# Remodeling a minibinder against Scheffersomyces Phhb

The starting design was a 64-residue minibinder directed at the Phhb protein from Scheffersomyces. None of these binders was made or tested; all structures and binding effects are predictions.

Target sequence: MSKLLGSKVVLEQLKVINSLGKTNRWSLQPLATNNGSSYLTAKYQLKTFKTTWKFLNEVAKTADELRHHPTIETTYNKIDIKLTTHDEENHVTELDLELAKAIEEIYTTKFDKSAS

Starting binder sequence: EPVIDPADDPELPPARLRFELEPDPNPGRSYGDAEARLPDRTGRYRLPLTADGLRARIIEVVPQ

Co-folded model of the target and the binder:
Amino acid sequence: MSKLLGSKVVLEQLKVINSLGKTNRWSLQPLATNNGSSYLTAKYQLKTFKTTWKFLNEVAKTADELRHHPTIETTYNKIDIKLTTHDEENHVTELDLELAKAIEEIYTTKFDKSAS
Amino acid sequence: EPVIDPADDPELPPARLRFELEPDPNPGRSYGDAEARLPDRTGRYRLPLTADGLRARIIEVVPQ
């Protein structure tokens, strides 16, 4: 019942998440459906292919620990992440926000310029 | 059935990969394996994915 979140709550949580990296990278996007489905998305860019996959492996480890898994698109050193909860008809839930926050924390603490 | 490993093939061009992480349906398998169809070959595309119990289901591979 409380798994589904209204867009207002999601947007407020995204402000918190984005403040971790001082960016606006995480956003909420609608899916083209009639039921209000949506996803969280962010883009990352790292310096090298190797560093990109080090980051992706940390993301995968965290996603497995949370039992919540993203859709990922990667091109060499560029990453596009999409989060939604398929079991909730592709609506954003607290699990999506938790994973988005964890991913942003991984990036800002381990992979930002100070870590390269 | 053949394995396409970017680490073992320096001639493999960069590609745009879109994939979804999912539980591995074949327990005990290594990670990072996904079926791919490239212009010059078909096989299991090995990603440098190290998360245990997960695999990458490749949705799209576009050679760059």
């Amino acid at each position: 019942m409380s798994k589904l979140l209204g867009s207002k709550v999601v947007l407020e949580q995204l402000k918190v998440i984005n403040s971790l990296g001082k960016t606006n990278r995480w956003s909420l996007q609608p899916l083209a459906t009639n039921n209000g489905s949506s996803y969280l998305t962010a883009k990352y860019q790292l310096k090298t292919f190797k560093t990109t996959w080090k980051f992706l492996n940390e993301v995968a480890k965290t996603a497995d620990e949370l039992r919540h898994h993203p859709t990922i698109e990667t091109t060499y050193n560029k990453i596009d992440i999409k989060l939604t909860t398929h079991d909730e008809e592709n609506h954003v839930t607290e699990l999506d926000l938790e994973l988005a926050k964890a991913i942003e924390e991984i990036y800002t603490t381990k992979f930002d310029k100070s870590a390269s | 059935e053949p394995v396409i490993d970017p680490a073992d093939d320096p001639e493999l061009p960069p590609a745009r990969l879109r994939f979804e992480l999912e539980p591995d349906p074949n327990p005990g398998r290594s990670y990072g394996d996904a079926e791919a169809r490239l212009p010059d070959r078909t096989g299991r595309y090995r990603l440098p994915l190290t998360a245990d119990g997960l695999r990458a289901r490749i949705i799209e591979v576009v050679p760059q």

The binder laid its first strand alongside the target strand running from T71 to T75. Binder L17, F19 and L21 formed backbone hydrogen bonds with target T74, I72 and P70, respectively, while binder R16 made a salt bridge to target E73. Binder residues 47 to 51 and L54 covered a neighboring target helix bearing W53, N57, A60 and D64.

Each variant was built on the best design so far, called the baseline, and compared with it.

## 1. A51V

Binder A51 sat in a loop, against A60 of the target helix. Following A51V, the complex was predicted to be more stable, and the variant became the baseline. Valine kept the A60 contact and also reached target K61. Its extra methyl groups probably covered more of the helix, since much of a lysine side chain is nonpolar.

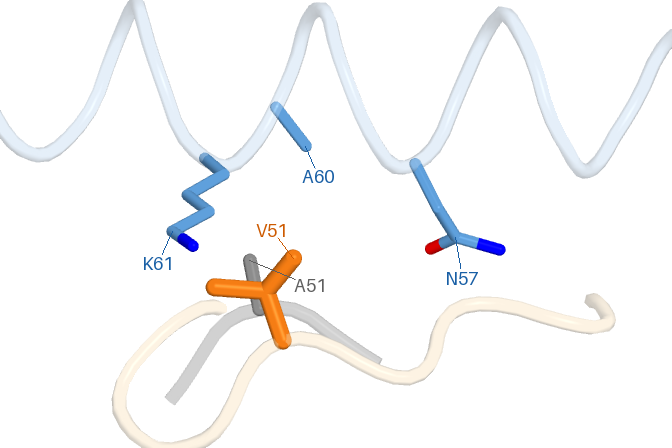
A51V near target N57, A60 and K61, with the old side chain in gray, the new one in orange and target residues in blue. These views use one predicted model apiece and draw its polar contacts as dashes; the text goes by what most predictions agree on, which may be fewer bonds.

## 2. E20Q

Binder E20, just past the first strand, touched target T71 and hydrogen-bonded to it. Given E20Q, the variant was expected to surpass the baseline in binding, and the change was kept. Glutamine retained the T71 bond and added hydrogen bonds to the backbone of target H69 and P70. The likely reason is that an amide can donate hydrogen bonds to backbone carbonyls, which a charged glutamate cannot.

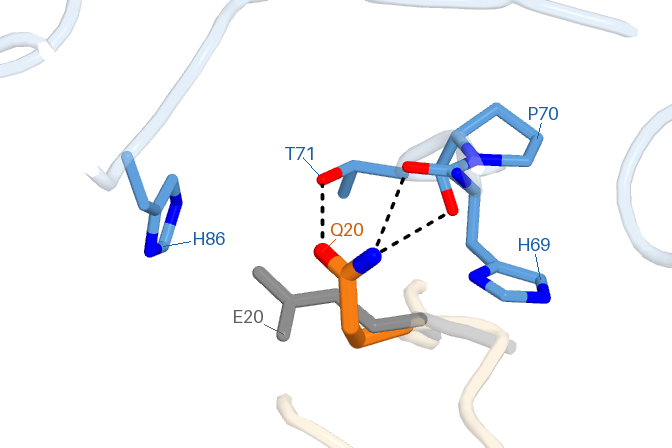
E20Q with target H69, P70, T71 and H86.

## 3. L12A

Binder L12, in the first helix, hydrogen-bonded through its backbone to target Y76. Predictions indicated that L12A would leave the binder about as potent as the baseline, so it was not adopted. Alanine made no lasting contact with the target, suggesting that neither the leucine side chain nor that bond contributed much.

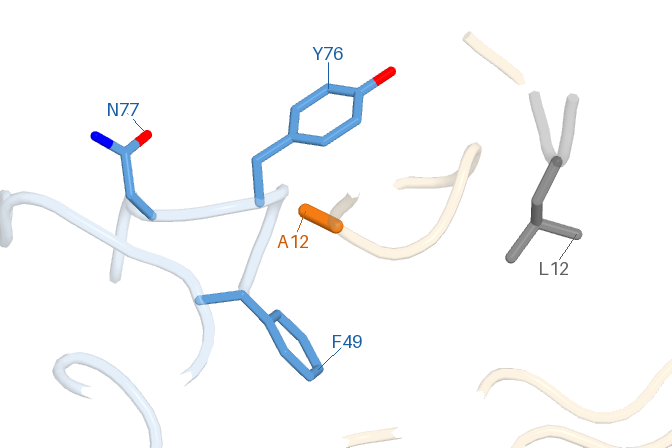
L12A near target F49, Y76 and N77, with the old binder laid onto the new pose.

## 4. E22D and P48E

Binder loop residue E22 grazed target H69. Binder P48, in the third strand, rested against target F49 and W53 and made a backbone hydrogen bond to N57. Modeling suggested that, upon E22D and P48E, the binder lost a great deal of affinity, and both were discarded. No reliable binding pose emerged. A negative charge beside two aromatic rings may have been costly, but this variant could not separate the two changes.

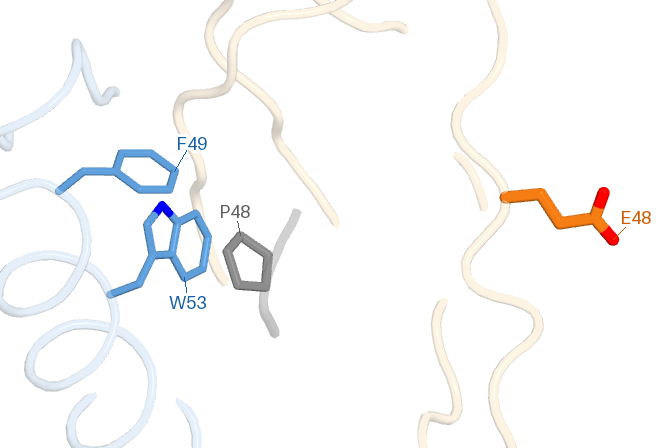
P48E near target F49 and W53, with the variant laid onto the earlier design's pose.

## 5. P13A and P14A

In the binder's first helix, P13 only brushed target Y76, while P14 leaned against it. Following P13A and P14A, the modeled complex was more stable, and both entered the baseline. A13 nestled against target F49 and Y76 and formed a backbone hydrogen bond with Y76, whereas A14 just skimmed T75 and Y76. Removing two rigid prolines may have let the segment settle against the aromatic rings, though the credit belongs to the pair.

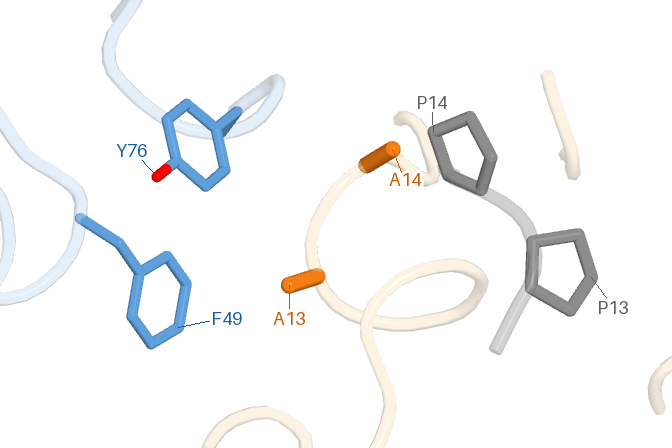
P13A and P14A near target F49 and Y76, with the old binder laid onto the new pose.

## 6. L21V

Binder loop residue L21 lay against target A60, P70 and I72, and shared a backbone hydrogen bond with P70. Given L21V, the variant was expected to fall short of the baseline and was dropped. Of the three packing partners, valine kept only A60, and its backbone bonded to target H69 instead. Binder Q20 also lost both bonds to the target backbone, and binder P23 left H69. The shorter, branched side chain probably fitted poorly and displaced the loop.

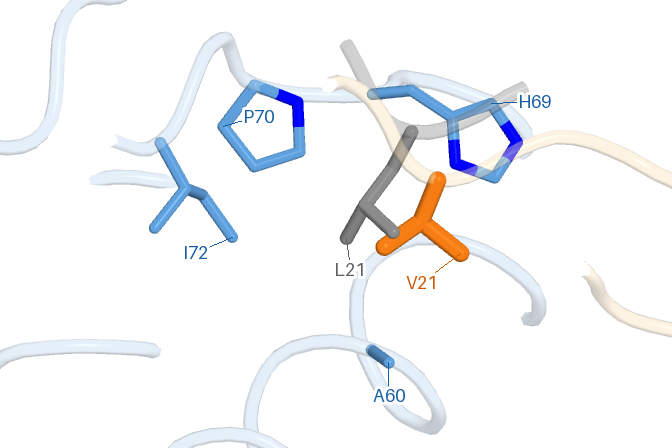
L21V with target A60, H69, P70 and I72.

## 7. Q20V

Binder Q20 hydrogen-bonded to target T71 and to the backbone of H69 and P70. The prediction was that Q20V would render the binder less potent, so glutamine stayed. Valine touched T71 but made none of those bonds, and a new contact between binder F19 and target T74 did not make up the difference. This supported the inference that position 20 benefited from a hydrogen-bond donor.

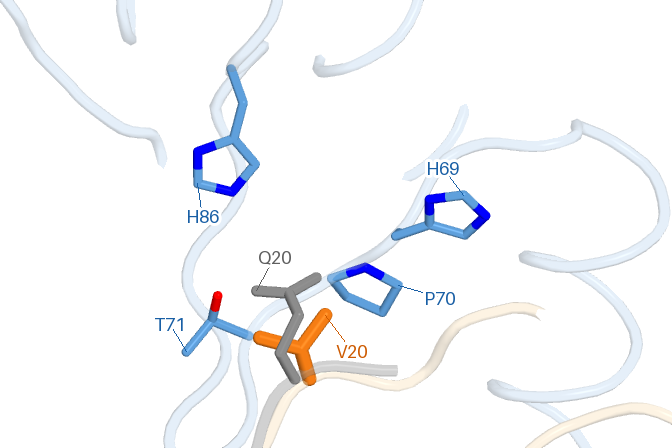
Q20V with target H69, P70, T71 and H86.

## 8. L21M

Binder L21 still occupied the nonpolar patch formed by target A60, P70 and I72. Modeling suggested that, upon L21M, the binder roughly retained its affinity, and the baseline stood. Methionine preserved all three contacts and the backbone bond to P70. Elsewhere, binder L54 lost touch with target D64, and binder E60 moved away from the like-charged target E73. A long, flexible, nonpolar side chain apparently could stand in for leucine.

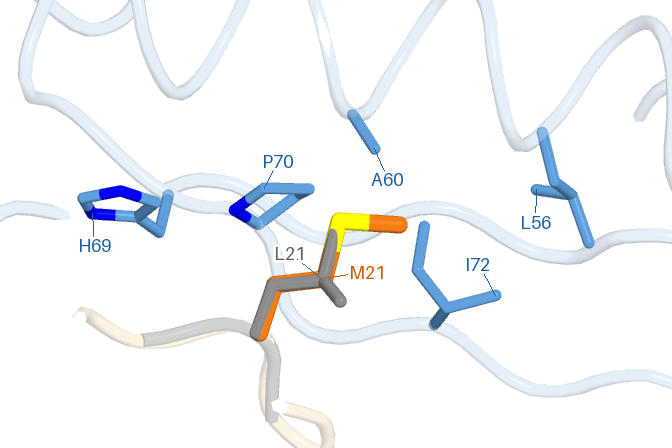
L21M with target L56, A60, H69, P70 and I72.

## 9. Q20D and L21K

Binder Q20 supplied hydrogen bonds around target H69 to T71, next to the nonpolar contacts of binder L21. Following Q20D and L21K, the complex was predicted to be far less stable, and neither was retained. The variant could not be placed on the target with confidence. Aspartate lacks glutamine's donor group, and lysine would bring a charge to a nonpolar patch, so either or both could have been responsible.

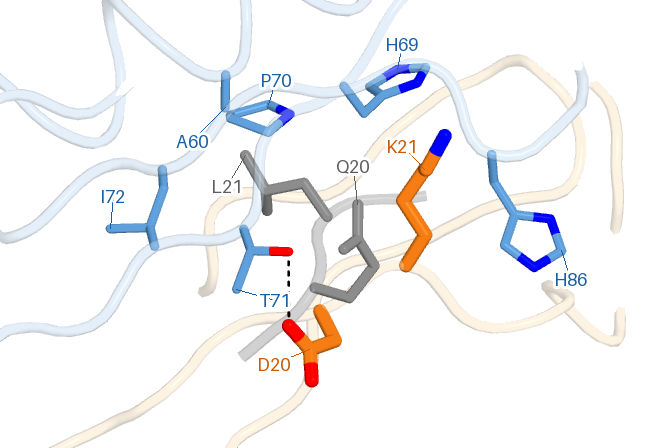
Q20D and L21K with target A60, H69, P70, T71, I72 and H86.

## 10. E22D

Binder E22, changed here on its own, had only a glancing contact with target H69. Given E22D, the variant was expected to bind less well than the baseline and was set aside. Aspartate had no persistent target contact, and the distant binder A13 lost both its packing and its backbone bond with target Y76. The local contacts did not explain the decline. It was milder than in variant 4, hinting that P48E had added harm there, although the baselines differed.

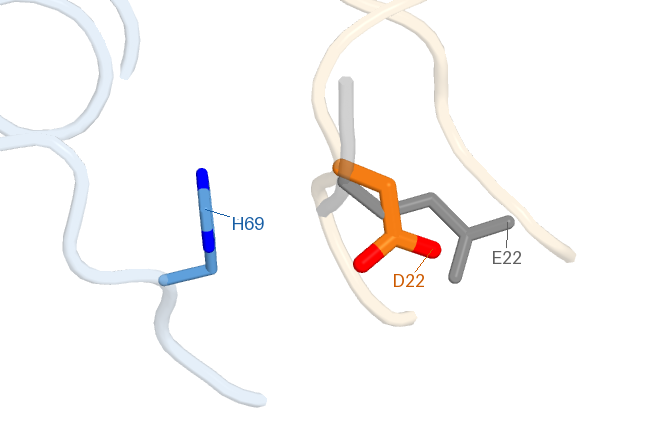
E22D beside target H69.

## 11. A13E and I59L

Binder A13 touched target F49 and Y76, with a backbone bond to the latter, and binder I59, in the fourth strand, lightly brushed target T71. Together, A13E and I59L were predicted to leave potency about level with the baseline, which was kept. Glutamate maintained both aromatic contacts without the backbone bond, and leucine remained as marginal as isoleucine. That bond therefore seemed dispensable, unless the two changes offset each other.

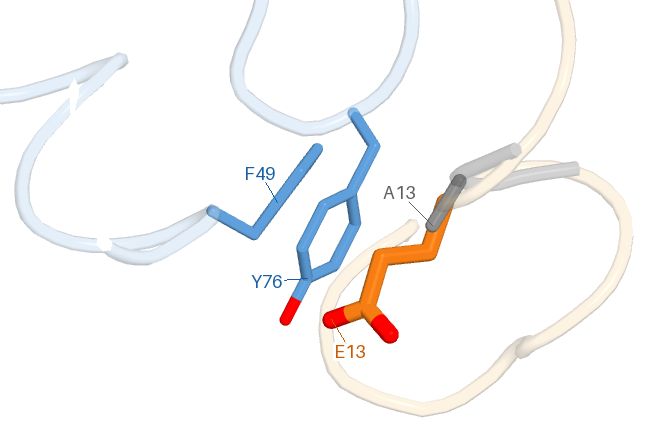
A13E with target F49 and Y76.

## 12. P23A and L54V

Binder loop residue P23 rested on target H69, and binder L54, in the fourth strand, contacted target A60 and D64. Modeling suggested that, upon P23A and L54V, affinity was essentially unchanged, so neither was carried forward. A23 only grazed target D64 and H69, and V54 kept D64 alone. However, binder L21 gained contact with target H69, and binder V51 with target N57, which may have compensated for the smaller side chains.

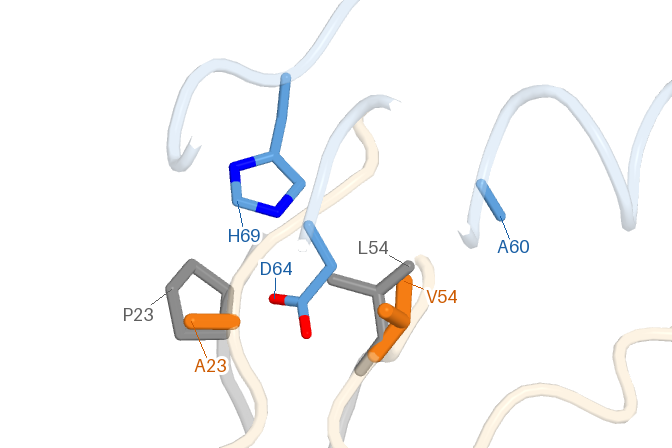
P23A and L54V with target A60, D64 and H69.

## 13. R16Y and E22Q

Binder R16, in the first strand, formed a salt bridge with target E73, while binder E22 sat at the fringe of target H69. Following R16Y and E22Q, the computed complex was about equally stable, and the baseline remained. Tyrosine lay against E73 and hydrogen-bonded to it, while Q22 had no regular partner. Binder L21 also reached target H69, and binder E60 drew away from E73. A neutral donor could apparently replace the salt bridge in this combination.

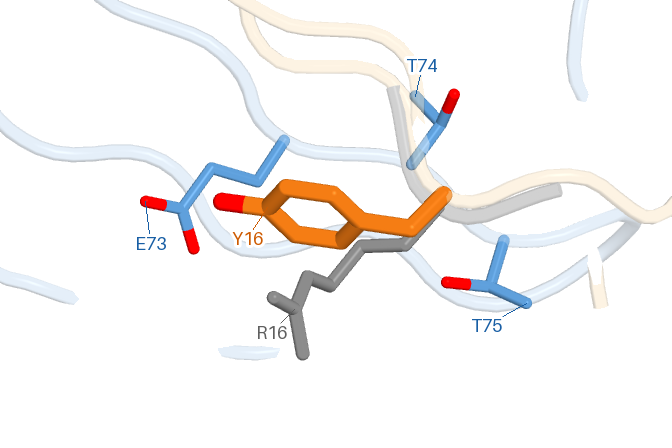
R16Y with target E73, T74 and T75.

## 14. L17N and L21Q

Binder L17 paired its backbone with target T74, and binder L21 covered target A60, P70 and I72 at the far end of the strand pairing. Given L17N and L21Q, the variant was expected to fall far short of the baseline and was rejected. Modeling found no dependable pose. Asparagine tends to disfavor strands, and glutamine would put a polar group on a nonpolar surface, but their separate effects remained unknown.

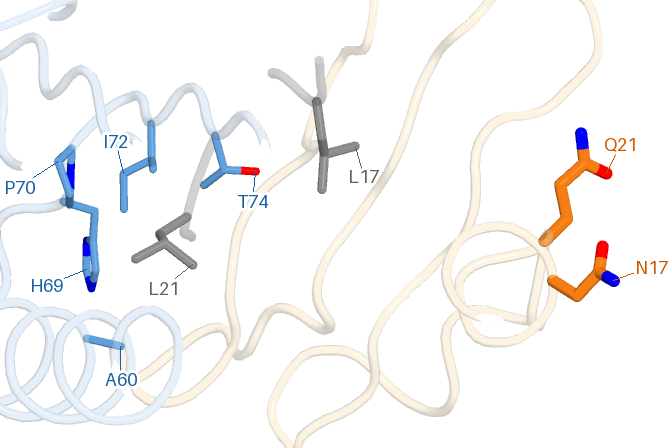
L17N and L21Q near target A60, H69, P70, I72 and T74, with the variant laid onto the earlier design's pose.

## 15. G43V and P48H

Both positions lay in the binder's third strand. G43 had no consistent target contact, whereas P48 touched target F49 and W53 and bonded through its backbone to N57. G43V and P48H were predicted to render the binder far more potent, and the variant became the baseline.

Neither new residue held a contact with the target, but the pose shifted. Binder P6 moved from target F49 to W53, and binder A7 reached target K50 and W53. Binder F19 left W53, and binder A13 lost its backbone bond with target Y76. Glycine and proline are both poor strand formers, so replacing them may have reshaped the binder's sheet and helped indirectly. Neither change was tried alone.

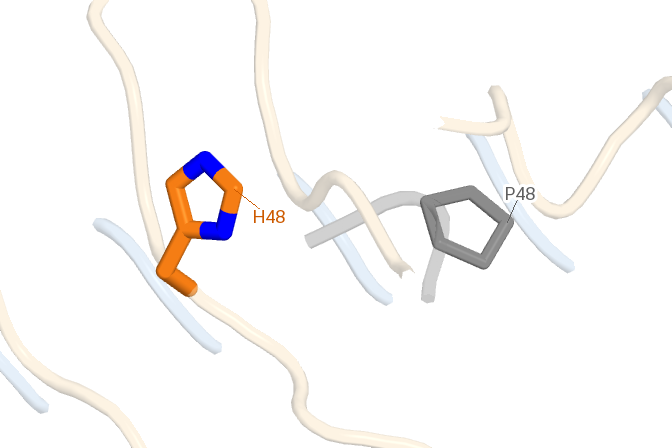
P48H, with the old binder laid onto the new pose and no target residue close enough to be drawn.

## 16. L21F

In the shifted pose, binder L21 lay against target H69. Modeling suggested that, upon L21F, the binder lost much of its affinity, so leucine was retained. Phenylalanine still touched H69, but binder Q20 lost its packing against that residue and its bond to the H69 backbone, and binder P23 moved from target R67 to H69. New contacts from binder F19 to target W53 and from binder L54 to target L56 did not compensate. The bulky ring probably pushed the loop out of position.

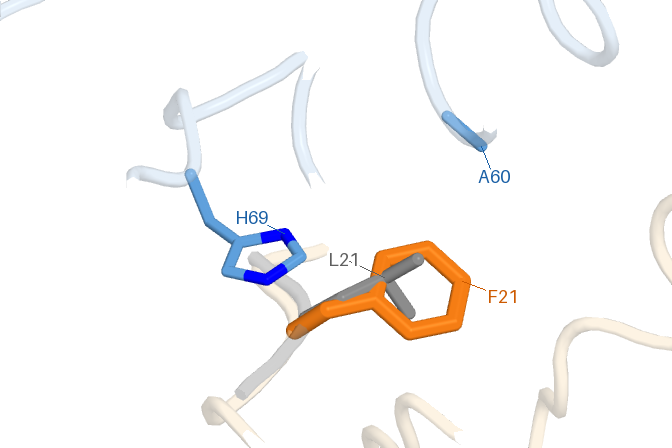
L21F with target A60 and H69.

## What the predictions favor

The best design was variant 15, combining P13A, P14A, E20Q, G43V, P48H and A51V. It had a confident modeled interface and was predicted to bind far better than the starting design.

Final binder sequence: EPVIDPADDPELAAARLRFQLEPDPNPGRSYGDAEARLPDRTVRYRLHLTVDGLRARIIEVVPQ

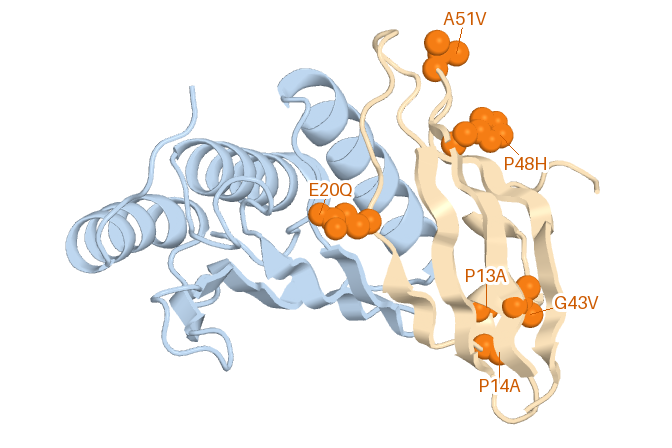
The final complex, with the target in pale blue, the binder in pale orange and side chains that differ from the start as orange spheres.

The predictions favored a binder strand paired with target I72 and T74, here through F19 and L17. Binder R16 and R18 met target E73 with salt bridges, although a tyrosine donor at 16 seemed acceptable. In the adjoining loop, position 20 did best with an amide bonding to target T71 and the H69 backbone. Position 21 suited leucine or, in the earlier pose, methionine.

Along the target helix, the models favored nonpolar cover for W53, A60 and K61, supplied by binder P6, A7, L17, L49 and L54. Valine was preferred to alanine at binder position 51, and binder A13 contacted target F49 and Y76. Polar partners completed the edges, with binder D8 meeting target K50 and binder S30 bonding to target D64 and H69.

The predictions argued against glutamate or valine at binder position 20, valine or phenylalanine at 21, and aspartate at 22. Polar or charged residues at 21, aspartate at 20, asparagine at 17 and glutamate at 48 were also suspect, though tried only in pairs. Finally, the models favored replacing the prolines at 13 and 14 together, and the glycine and proline at 43 and 48 together, even though the latter replacements ended up off the interface.